# Building Against a Phenylalanine Strand on a Worm Dehydrogenase

A phenylalanine sits in the middle of a strand on the target's surface, and much of this binding site is arranged around it. A binder here can cover the aromatic ring with greasy side chains and pair its own strand with the target's backbone. The target is malate/L-lactate dehydrogenase from Onchocercidae, a family of parasitic worms. The binder is a 65-residue miniprotein.

Target sequence: MNEGVLGMAFTNTSPIMYPTRSSKPALGTNPLAFAAKAKNDAFILDMATTTAAIGKVELAARKEQTVPDTWGVEKNGCISNDPKKILDGGGLLPLGGSELTGGYKGYGLGALVEIICGILGGAQWGPSIRKWMSTTTIANLGQCFVAINPDGFAPNFENRLQEFIDTMRGLKSV

Starting binder sequence: LASSDDDDDDADGGLSAAEMAALLRPVMRQLKKENEENPDYRLPILIVNYQNGKEVYPARIWKPR

Modelled complex:
Amino acid sequence: MNEGVLGMAFTNTSPIMYPTRSSKPALGTNPLAFAAKAKNDAFILDMATTTAAIGKVELAARKEQTVPDTWGVEKNGCISNDPKKILDGGGLLPLGGSELTGGYKGYGLGALVEIICGILGGAQWGPSIRKWMSTTTIANLGQCFVAINPDGFAPNFENRLQEFIDTMRGLKSV
Amino acid sequence: LASSDDDDDDADGGLSAAEMAALLRPVMRQLKKENEENPDYRLPILIVNYQNGKEVYPARIWKPR
Repeated sequence: MNEGVLGMAFTNTSPIMYPTRSSKPALGTNPLAFAAKAKNDAFILDMATTTAAIGKVELAARKEQTVPDTWGVEKNGCISNDPKKILDGGGLLPLGGSELTGGYKGYGLGALVEIICGILGGAQWGPSIRKWMSTTTIANLGQCFVAINPDGFAPNFENRLQEFIDTMRGLKSV
Repeated sequence: LASSDDDDDDADGGLSAAEMAALLRPVMRQLKKENEENPDYRLPILIVNYQNGKEVYPARIWKPR
């Protein structure tokens, strides 16, 4: 973590996320990350825009365990708790799960990443990524990196971030 | 079986969290270097895209000191 500099990172990935009511995957897990140093701490966000990563589904299959309703669908597009069916022609749900549980929010975040990385950056995007691959997968995907120096913005960023972190930690759990 | 949550993103054909951090670090260093080297302007923001493993479309926002 670089002292005094904020970082953001975005990448698109091969399609595996099913948009709401779609019969096909159209977006990757499309992770986003943000990191900032506080006075005595760091704030680190690193997340896929799907509810679960595909590797967690694979692990559940190997362990012969079920997965939550919000993770994936089988090949017919129906929600499935069976990781083997999700892996066999199915796919992942966006963060939030189904339309009813707020999956459109995760879909929106995934689309944002796709726009920044694929469209703004001139890389391949959406369903066409797999059809155009003549090189390595990394070479066909887009990334976006942002570095921000808080100097020149509101003063005392690290102290104010530390206060935020301390405040959040001090909230009583239920 | 010793897989971490960060490694799960590689299963879908993308960069791992470690690979992303390795690409982000030089961008953060470049911002810091360019900001320190300019006596008249500060560089509060650097944005870099990658396409096919190559850096493209760097964008800089400069502000007077």

That phenylalanine is target Phe145. In the starting design, binder Met20, Leu23 and Leu24 cover it from a helix, while a binder strand from Arg42 to Gln51 runs along target residues Gln143 to Asn149. The structures and the gains and losses below are all a model's computations; none was measured. Each trial is compared with the current lead, which changes only when a trial beats it.

## The pairing strand and the loop before the helix

Trial 1 combined Asp9Ser and Asn49Leu. It was predicted to bind about as well as the current lead, which stayed in place. Asn49, on the binder's strand, had used its side chain to hydrogen-bond to the backbone of target Ile116 and Gln143. Leu49 lost those bonds but gained contact with target Leu120, perhaps a fair trade of polar for greasy contact. Residue 9 touched nothing steadily in either form.

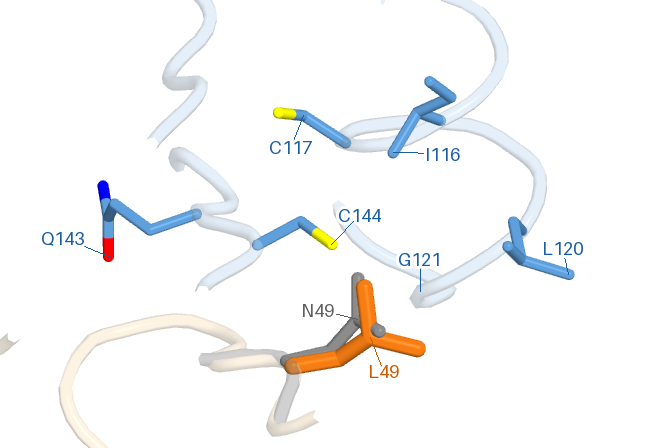
Asn49Leu near target Ile116, Leu120, Gln143 and Cys144, with the old side chain in gray, the new one in orange and the target in blue. Only one of the repeated predictions is pictured each time, with dashes for its possible hydrogen bonds; a bond that most other predictions lack is treated as absent in the text.

Trial 2 brought together Asp12Leu, Tyr50Phe and Tyr57Arg. It was expected to be a much weaker binder, and the lead stood. Asp12, in the loop before the helix, had hydrogen-bonded to target Thr13 and Thr29, and Tyr57 had rested on target Gly121. The model could not place the edited binder reliably, so the new contacts are unknown. Leucine cannot replace aspartate's side-chain hydrogen bonds, which may have contributed.

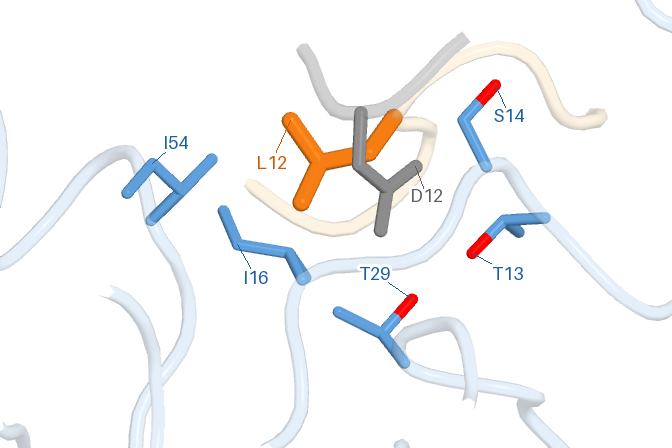
Asp12Leu beside target Thr13, Ser14 and Thr29.

Trial 3 tested Leu15Ile, Ile47Val and Val48Ile. The model saw no real difference, so the lead was kept. Ile15 still touched target Gln143 and added Thr11, Val47 stayed against target Val146, and residue 48 kept its backbone pairing with Phe145. These are swaps among similar greasy side chains, which probably explains the tie.

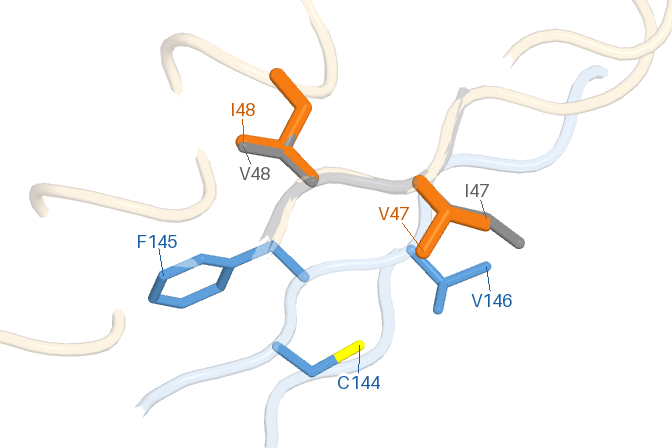
Ile47Val and Val48Ile along target Cys144, Phe145 and Val146.

## The helix face and the start of the strand

Trial 4 paired Asp9Gln with Leu31Trp. A large loss was predicted, and neither edit was carried forward. Leu31 sits on the helix, where it had covered target Val5, Ala147, Ile148 and Asn149. No trustworthy placement came back for the edited binder. Tryptophan is much bulkier than leucine and may simply have been too big for that spot.

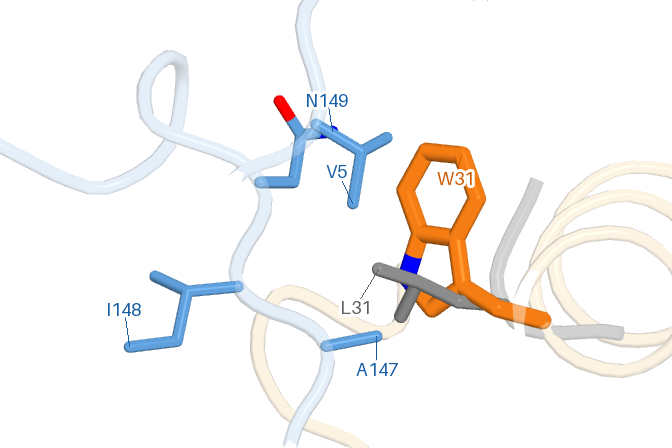
Leu31Trp near target Val5, Ala147, Ile148 and Asn149.

Trial 5 made three edits: Met28Glu, Pro44Asp and Tyr50Phe. It strongly outperformed the lead in silico and became the new lead. On the helix, Met28 had touched target Asn2, Val5 and Gly7, while Glu28 kept only Val5. Asp44 held the same backbone pairing with target Asn149 and the same contact with Phe153. Phe50 still paired with Gln143 and covered Phe145. Binder Leu43 gained a backbone hydrogen bond to Asn149, but such small shifts do not explain so large a gain, and the three edits cannot be separated.

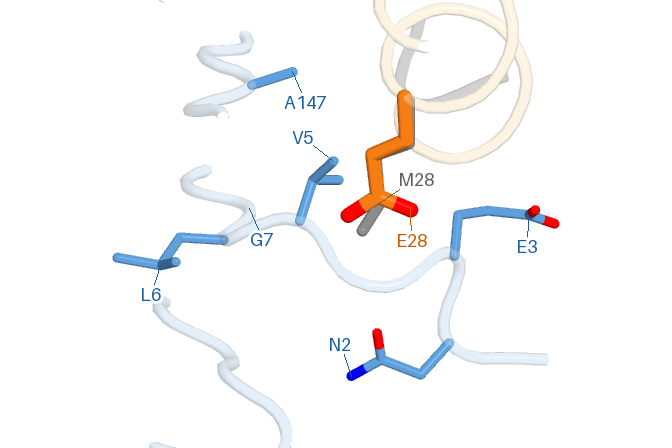
Met28Glu near target Asn2, Val5 and Gly7.

Trial 6 joined Arg42Trp and Asn49Gln. It underperformed the new lead in silico and was dropped. At the start of the strand, residue 42 moved from target Gly152 to Asp151. Gln49 kept its side-chain bond to the backbone of Ile116 but exchanged Gly121 for Leu120. Elsewhere, Leu43 lost its bond to Asn149 and Gln51 lost one to Gly121. Giving up arginine's positive charge near the acidic Asp151 may have hurt.

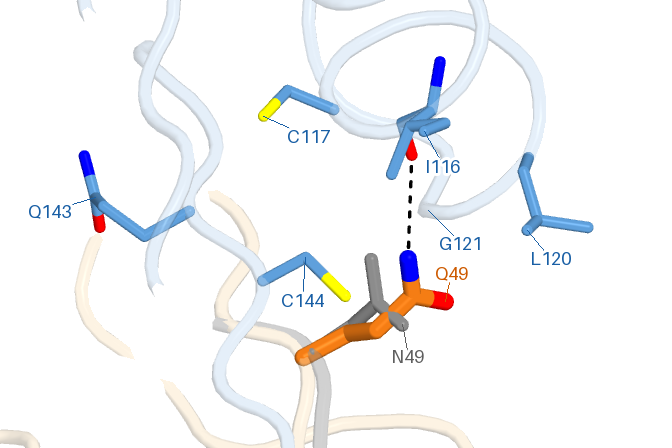
Asn49Gln near target Ile116, Leu120, Gly121 and Cys144.

Trial 7 put Asp44Ser together with Ile45Pro. The pair was expected to hurt badly, and the lead survived. Asp44 had paired with the backbone of target Asn149, and Ile45 had covered Ile148 and Phe153. The new binder could not be positioned with confidence. Proline is rigid and fits poorly within a strand, a likely reason for the failure.

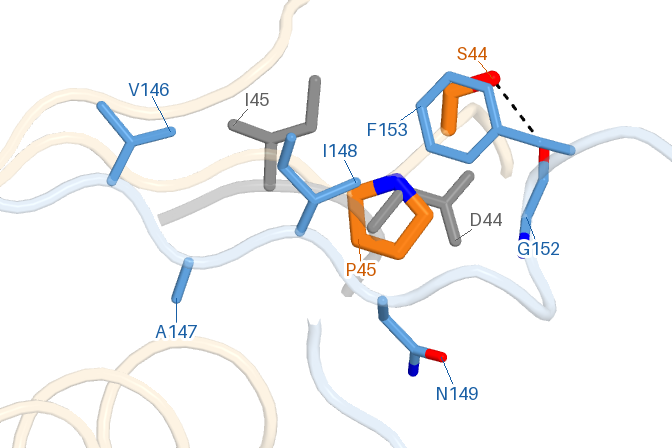
Asp44Ser and Ile45Pro near target Ile148, Asn149 and Phe153.

## The helix and the acidic opening loop

Trial 8 introduced Pro26Glu and Glu36Ala. It was expected to enhance affinity, by a plain margin, and became the current lead. Both residues lie on the helix, and neither touched the target before or after. A few contacts made by Met20 and Leu31 even disappeared, so the contacts do not explain the gain. Proline suits the interior of a helix poorly, so a steadier helix is one possibility.

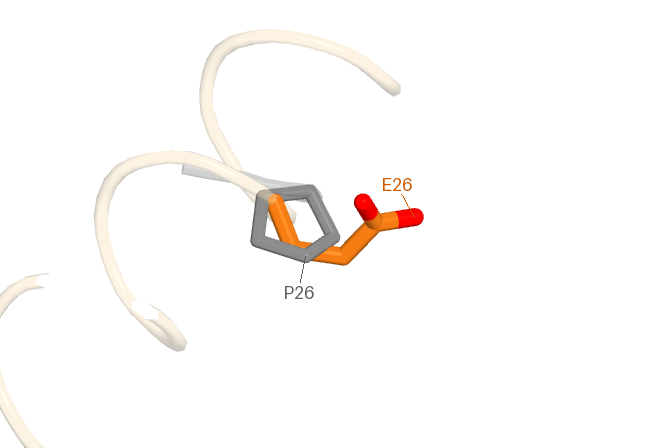
Pro26Glu on the binder's helix, with no target residue close enough to draw.

Trial 9 stacked up Asp7Glu, Leu24Phe and Leu31Tyr. It was predicted to be a far weaker binder, and the lead remained. Phe24 still covered target Gly7 and Phe145 but lost Met8. Tyr31 gave up Ala147 and Ile148 for Val5 and a hydrogen bond to Asn149. Residue 7 lost a glancing contact with Asp46. The larger aromatic rings may have fitted this helix face less well than leucine.

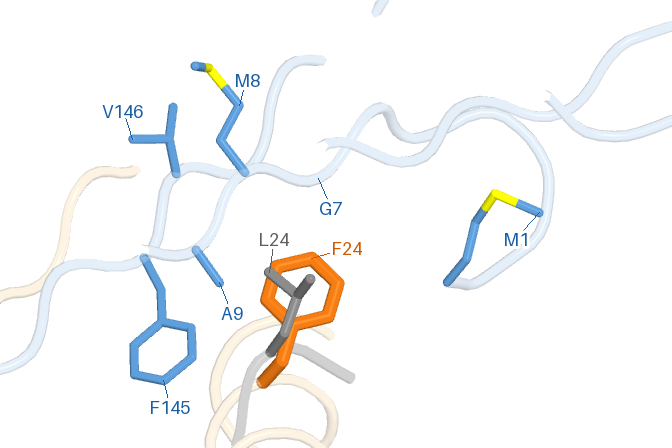
Leu24Phe near target Gly7, Met8 and Phe145.

Trial 10 changed Asp10Glu and Arg25Glu. Predicted affinity was essentially level, so nothing was carried forward. Asp10, in the opening loop, lost its hydrogen bond to the backbone of target Gly55. Arg25 lost only a light touch on Met1. Neither contact seems to have carried much weight in the model.

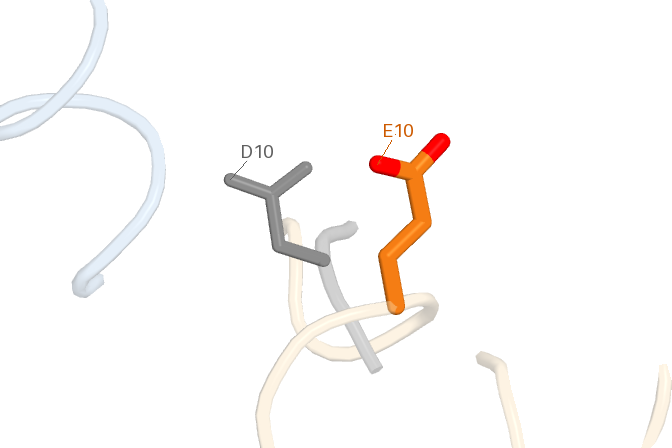
Asp10Glu, with the old binder laid onto the new pose and no target residue close enough to draw.

Trial 11 tried Leu1Met, Asp8Leu and Gln51Lys. It came out even with the lead, which was retained. Met1 kept target Phe43, Phe164 and Met168 and added Ile165, as might be expected of another greasy side chain. Lys51 lost glutamine's side-chain bonds to the backbone of Gly121 and Gly122 but still lay against Gly122 and Ala123. Residue 8 touched nothing in either form.

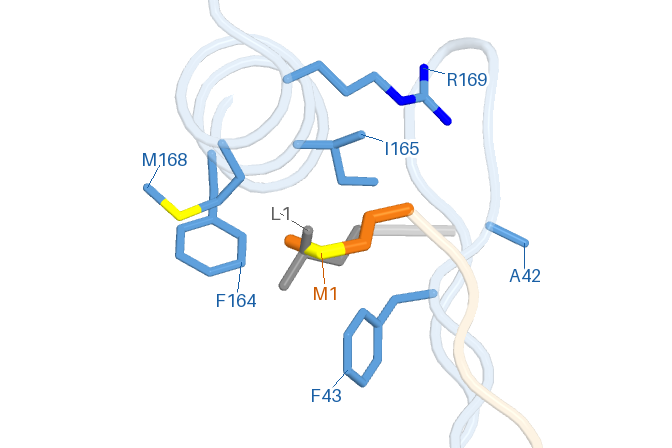
Leu1Met near target Phe43, Phe164, Ile165 and Met168.

## The loops at the rim

Trial 12 united Asp6Gly, Leu15Phe and Tyr57Asp. It was predicted to reduce affinity, and the lead held. Gly6 lost a backbone pairing with target Asp46, while Phe15 stayed on Gln143. Asp57 no longer reached Gly121, and Asn49 lost its contacts with Ile116, Gly121 and Cys144. Aspartate is smaller than tyrosine and has no ring, which may account for the gap at 57.

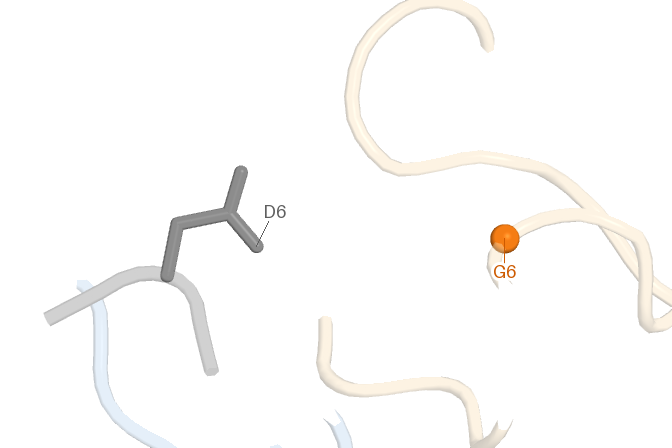
Asp6Gly, with the old binder laid onto the new pose and no target residue close enough to draw.

Trial 13 carried Arg29Lys, Leu31Phe and Tyr57Gln. A steep drop in affinity was predicted, leaving the lead as it was. Phe31 touched target Val5, Ala147 and Asn149 but lost Ile148, and Gln57 only grazed Gly121. Leu24 also lost Gly7 and Met8. Residue 29 had no target contact either way. As with the other aromatic side chains tried at 31, size may be the problem.

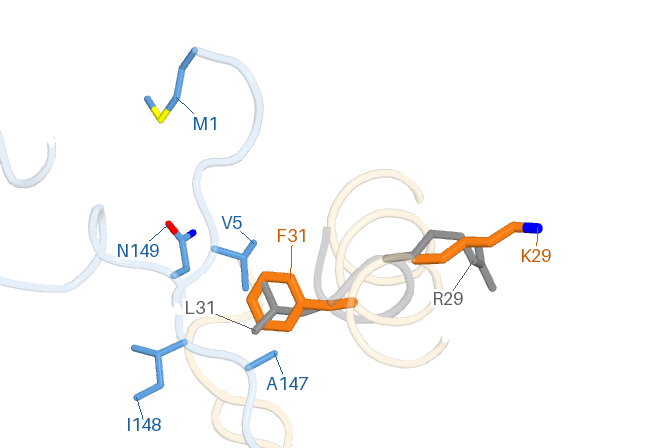
Leu31Phe and Arg29Lys near target Val5, Ala147, Ile148 and Asn149.

Trial 14 coupled Asp12Leu with Lys54Val. It was expected to be a far weaker binder, so the lead stayed. Leu12 kept backbone bonding to target Ser14 and gained contact with Ile16 and Thr29. Residue 54 touched nothing before or after. The added contact did not rescue the design, perhaps because a greasy side chain is a poor match for the polar threonine and serine there.

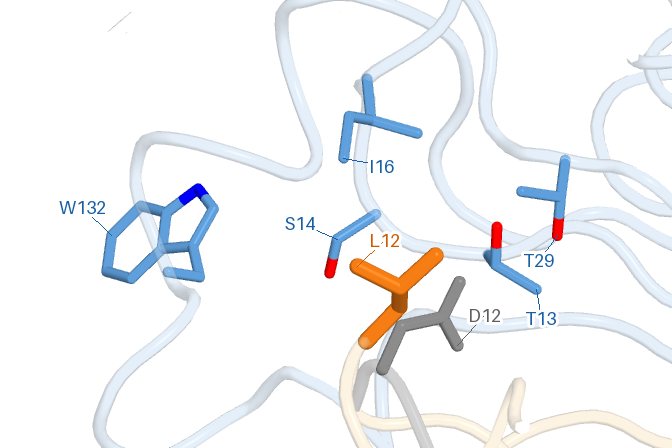
Asp12Leu near target Thr13, Ser14, Ile16 and Thr29.

Trial 15 altered Leu1Glu, Ser4Leu and Asp5Pro. The prediction hardly moved, and the lead was unchanged. Glu1 lost target Phe43, Phe164 and Met168, and Leu4 lost its backbone pairing with Ile44. Pro5, like Asp5, only brushed Asp46. This end of the binder appears to contribute little to predicted affinity.

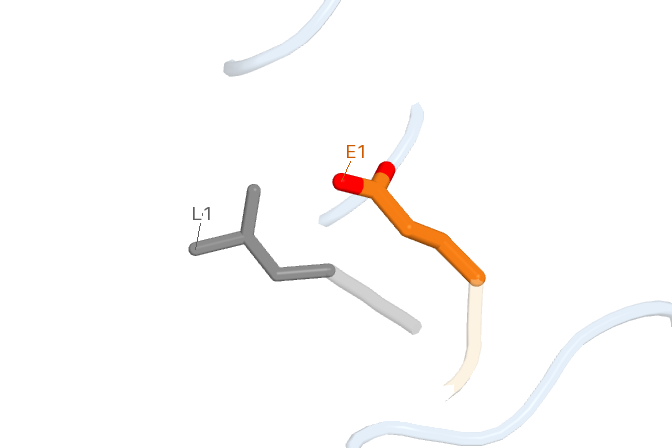
Leu1Glu, with the old binder laid onto the new pose and no target residue close enough to draw.

Trial 16 matched Asn52Ala with Tyr57Ile. A loss was predicted, and both edits were set aside. Ala52 exchanged contact with target Asn140 for a backbone pairing with Leu141. Ile57 still rested on Gly121, but Gln51 lost its bond there. Isoleucine is greasy but lacks tyrosine's ring and hydroxyl, which may matter at this edge.

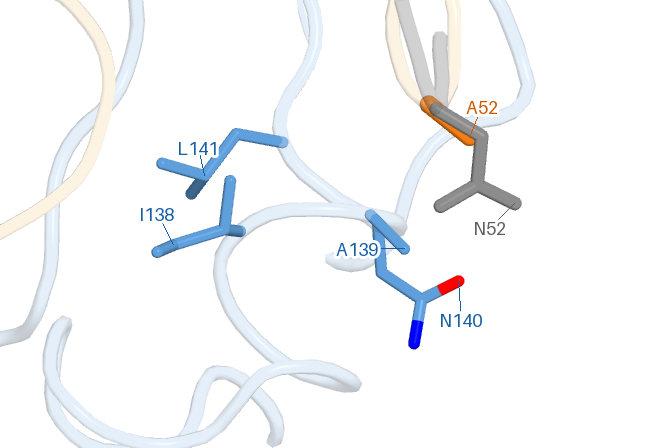
Asn52Ala near target Asn140 and Leu141.

## The helix beside Val5

Trial 17 assembled Leu24Phe, Glu28Asn and Leu46Val. It underperformed the lead in silico and went no further. Phe24 kept leucine's contacts and added target Ala35. Asn28 touched Asn2 as well as Val5, and Val46 kept its backbone pairing with Ala147. With contacts mostly held or gained, they do not explain the loss, though asparagine does lack glutamate's charge.

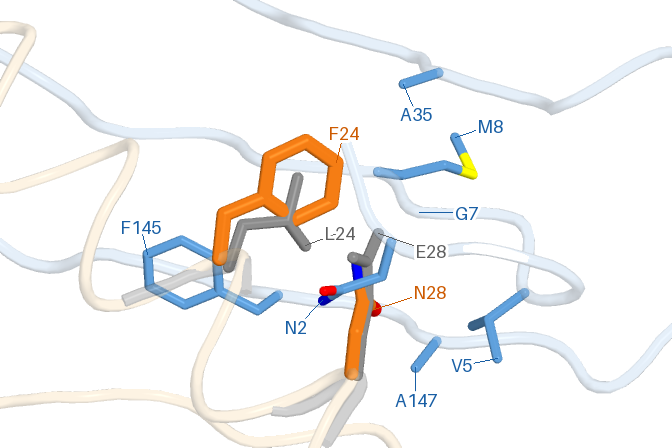
Leu24Phe and Glu28Asn near target Asn2, Val5, Met8, Ala35 and Phe145.

Trial 18 grouped Glu28Ala, Leu43Ser and Val48Leu. It was expected to hurt severely, and the lead was kept. Glu28 had touched target Val5, Leu43 had bonded through its backbone to Asn149, and Val48 had paired with Phe145. The model gave no dependable position for the edited binder. Alanine removes glutamate's charge and serine is less greasy than leucine, but the trial cannot show which change mattered.

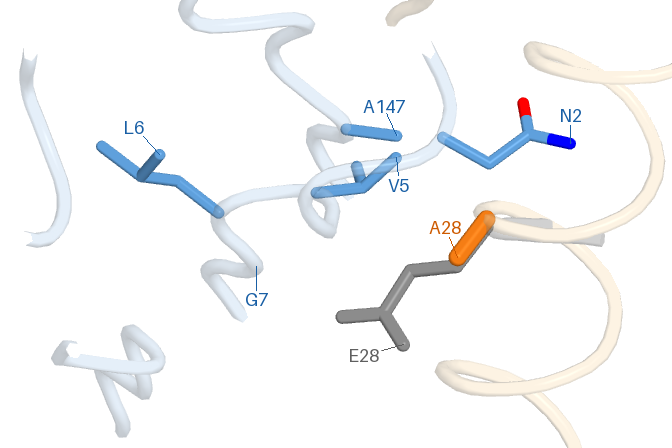
Glu28Ala near target Asn2, Val5 and Gly7.

Trial 19 set Asp7Glu alongside Glu28Asp. A drop in affinity was predicted, and the lead stayed put. Asp28 kept the negative charge and touched target Asn2 and Val5. Glu7 moved its faint contact from Asp46 to Ala53, and Gln51 lost its bond to Gly121. Aspartate is shorter than glutamate, so charge alone may not be enough at 28.

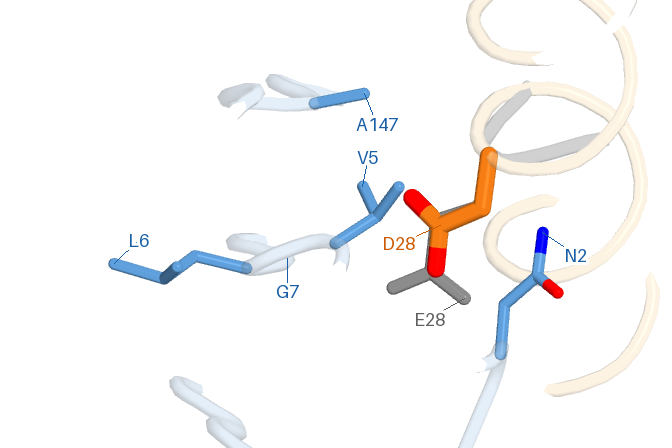
Glu28Asp near target Asn2, Val5 and Gly7.

## The design that came through

The overall best is the lead set in trial 8. It carries Pro26Glu, Met28Glu, Glu36Ala, Pro44Asp and Tyr50Phe, and it is predicted to bind far better than the starting design.

Final binder sequence: LASSDDDDDDADGGLSAAEMAALLREVERQLKKENAENPDYRLDILIVNFQNGKEVYPARIWKPR

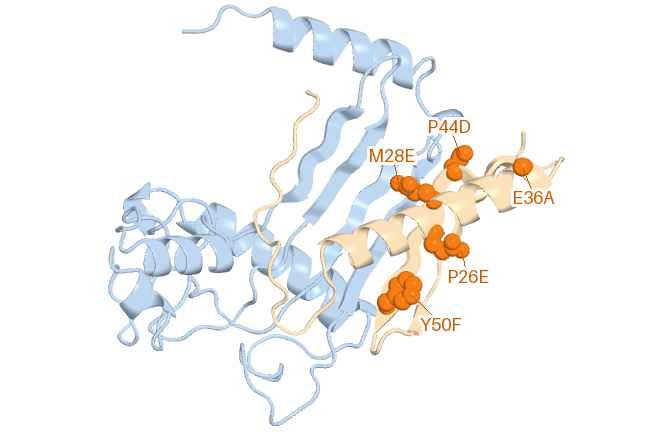
The whole final complex, with the target in pale blue, the binder in pale orange and the side chains that differ from the start as orange spheres.

## What this target wants from a binder

The predictions favor a strand that pairs with the target's backbone from Gln143 to Asn149, beneath a helix that covers Phe145 with medium-sized greasy side chains. Leucine is the safest choice at 24 and 31: every set with an aromatic residue at either position lost, although other edits were always present. Within the strand, 47 and 48 tolerated a swap between valine and isoleucine, while proline at 45 is best avoided.

At 28, glutamate is favored. It arrived in a winning set, and the sets that changed it to asparagine, alanine or aspartate all lost. Aspartate looks best at 12, since both sets with leucine there fell far behind. Tyrosine is the safe choice at 57, where arginine, aspartate, glutamine and isoleucine all appeared in losing sets. None of these effects was isolated.

Other positions look more forgiving. Leucine at 49 and lysine at 51 cost nothing noticeable despite lost hydrogen bonds, and residue 1 accepted even glutamate. Residues away from the target still deserve attention: the edits at 26 and 36 touched nothing, yet together they brought a predicted gain.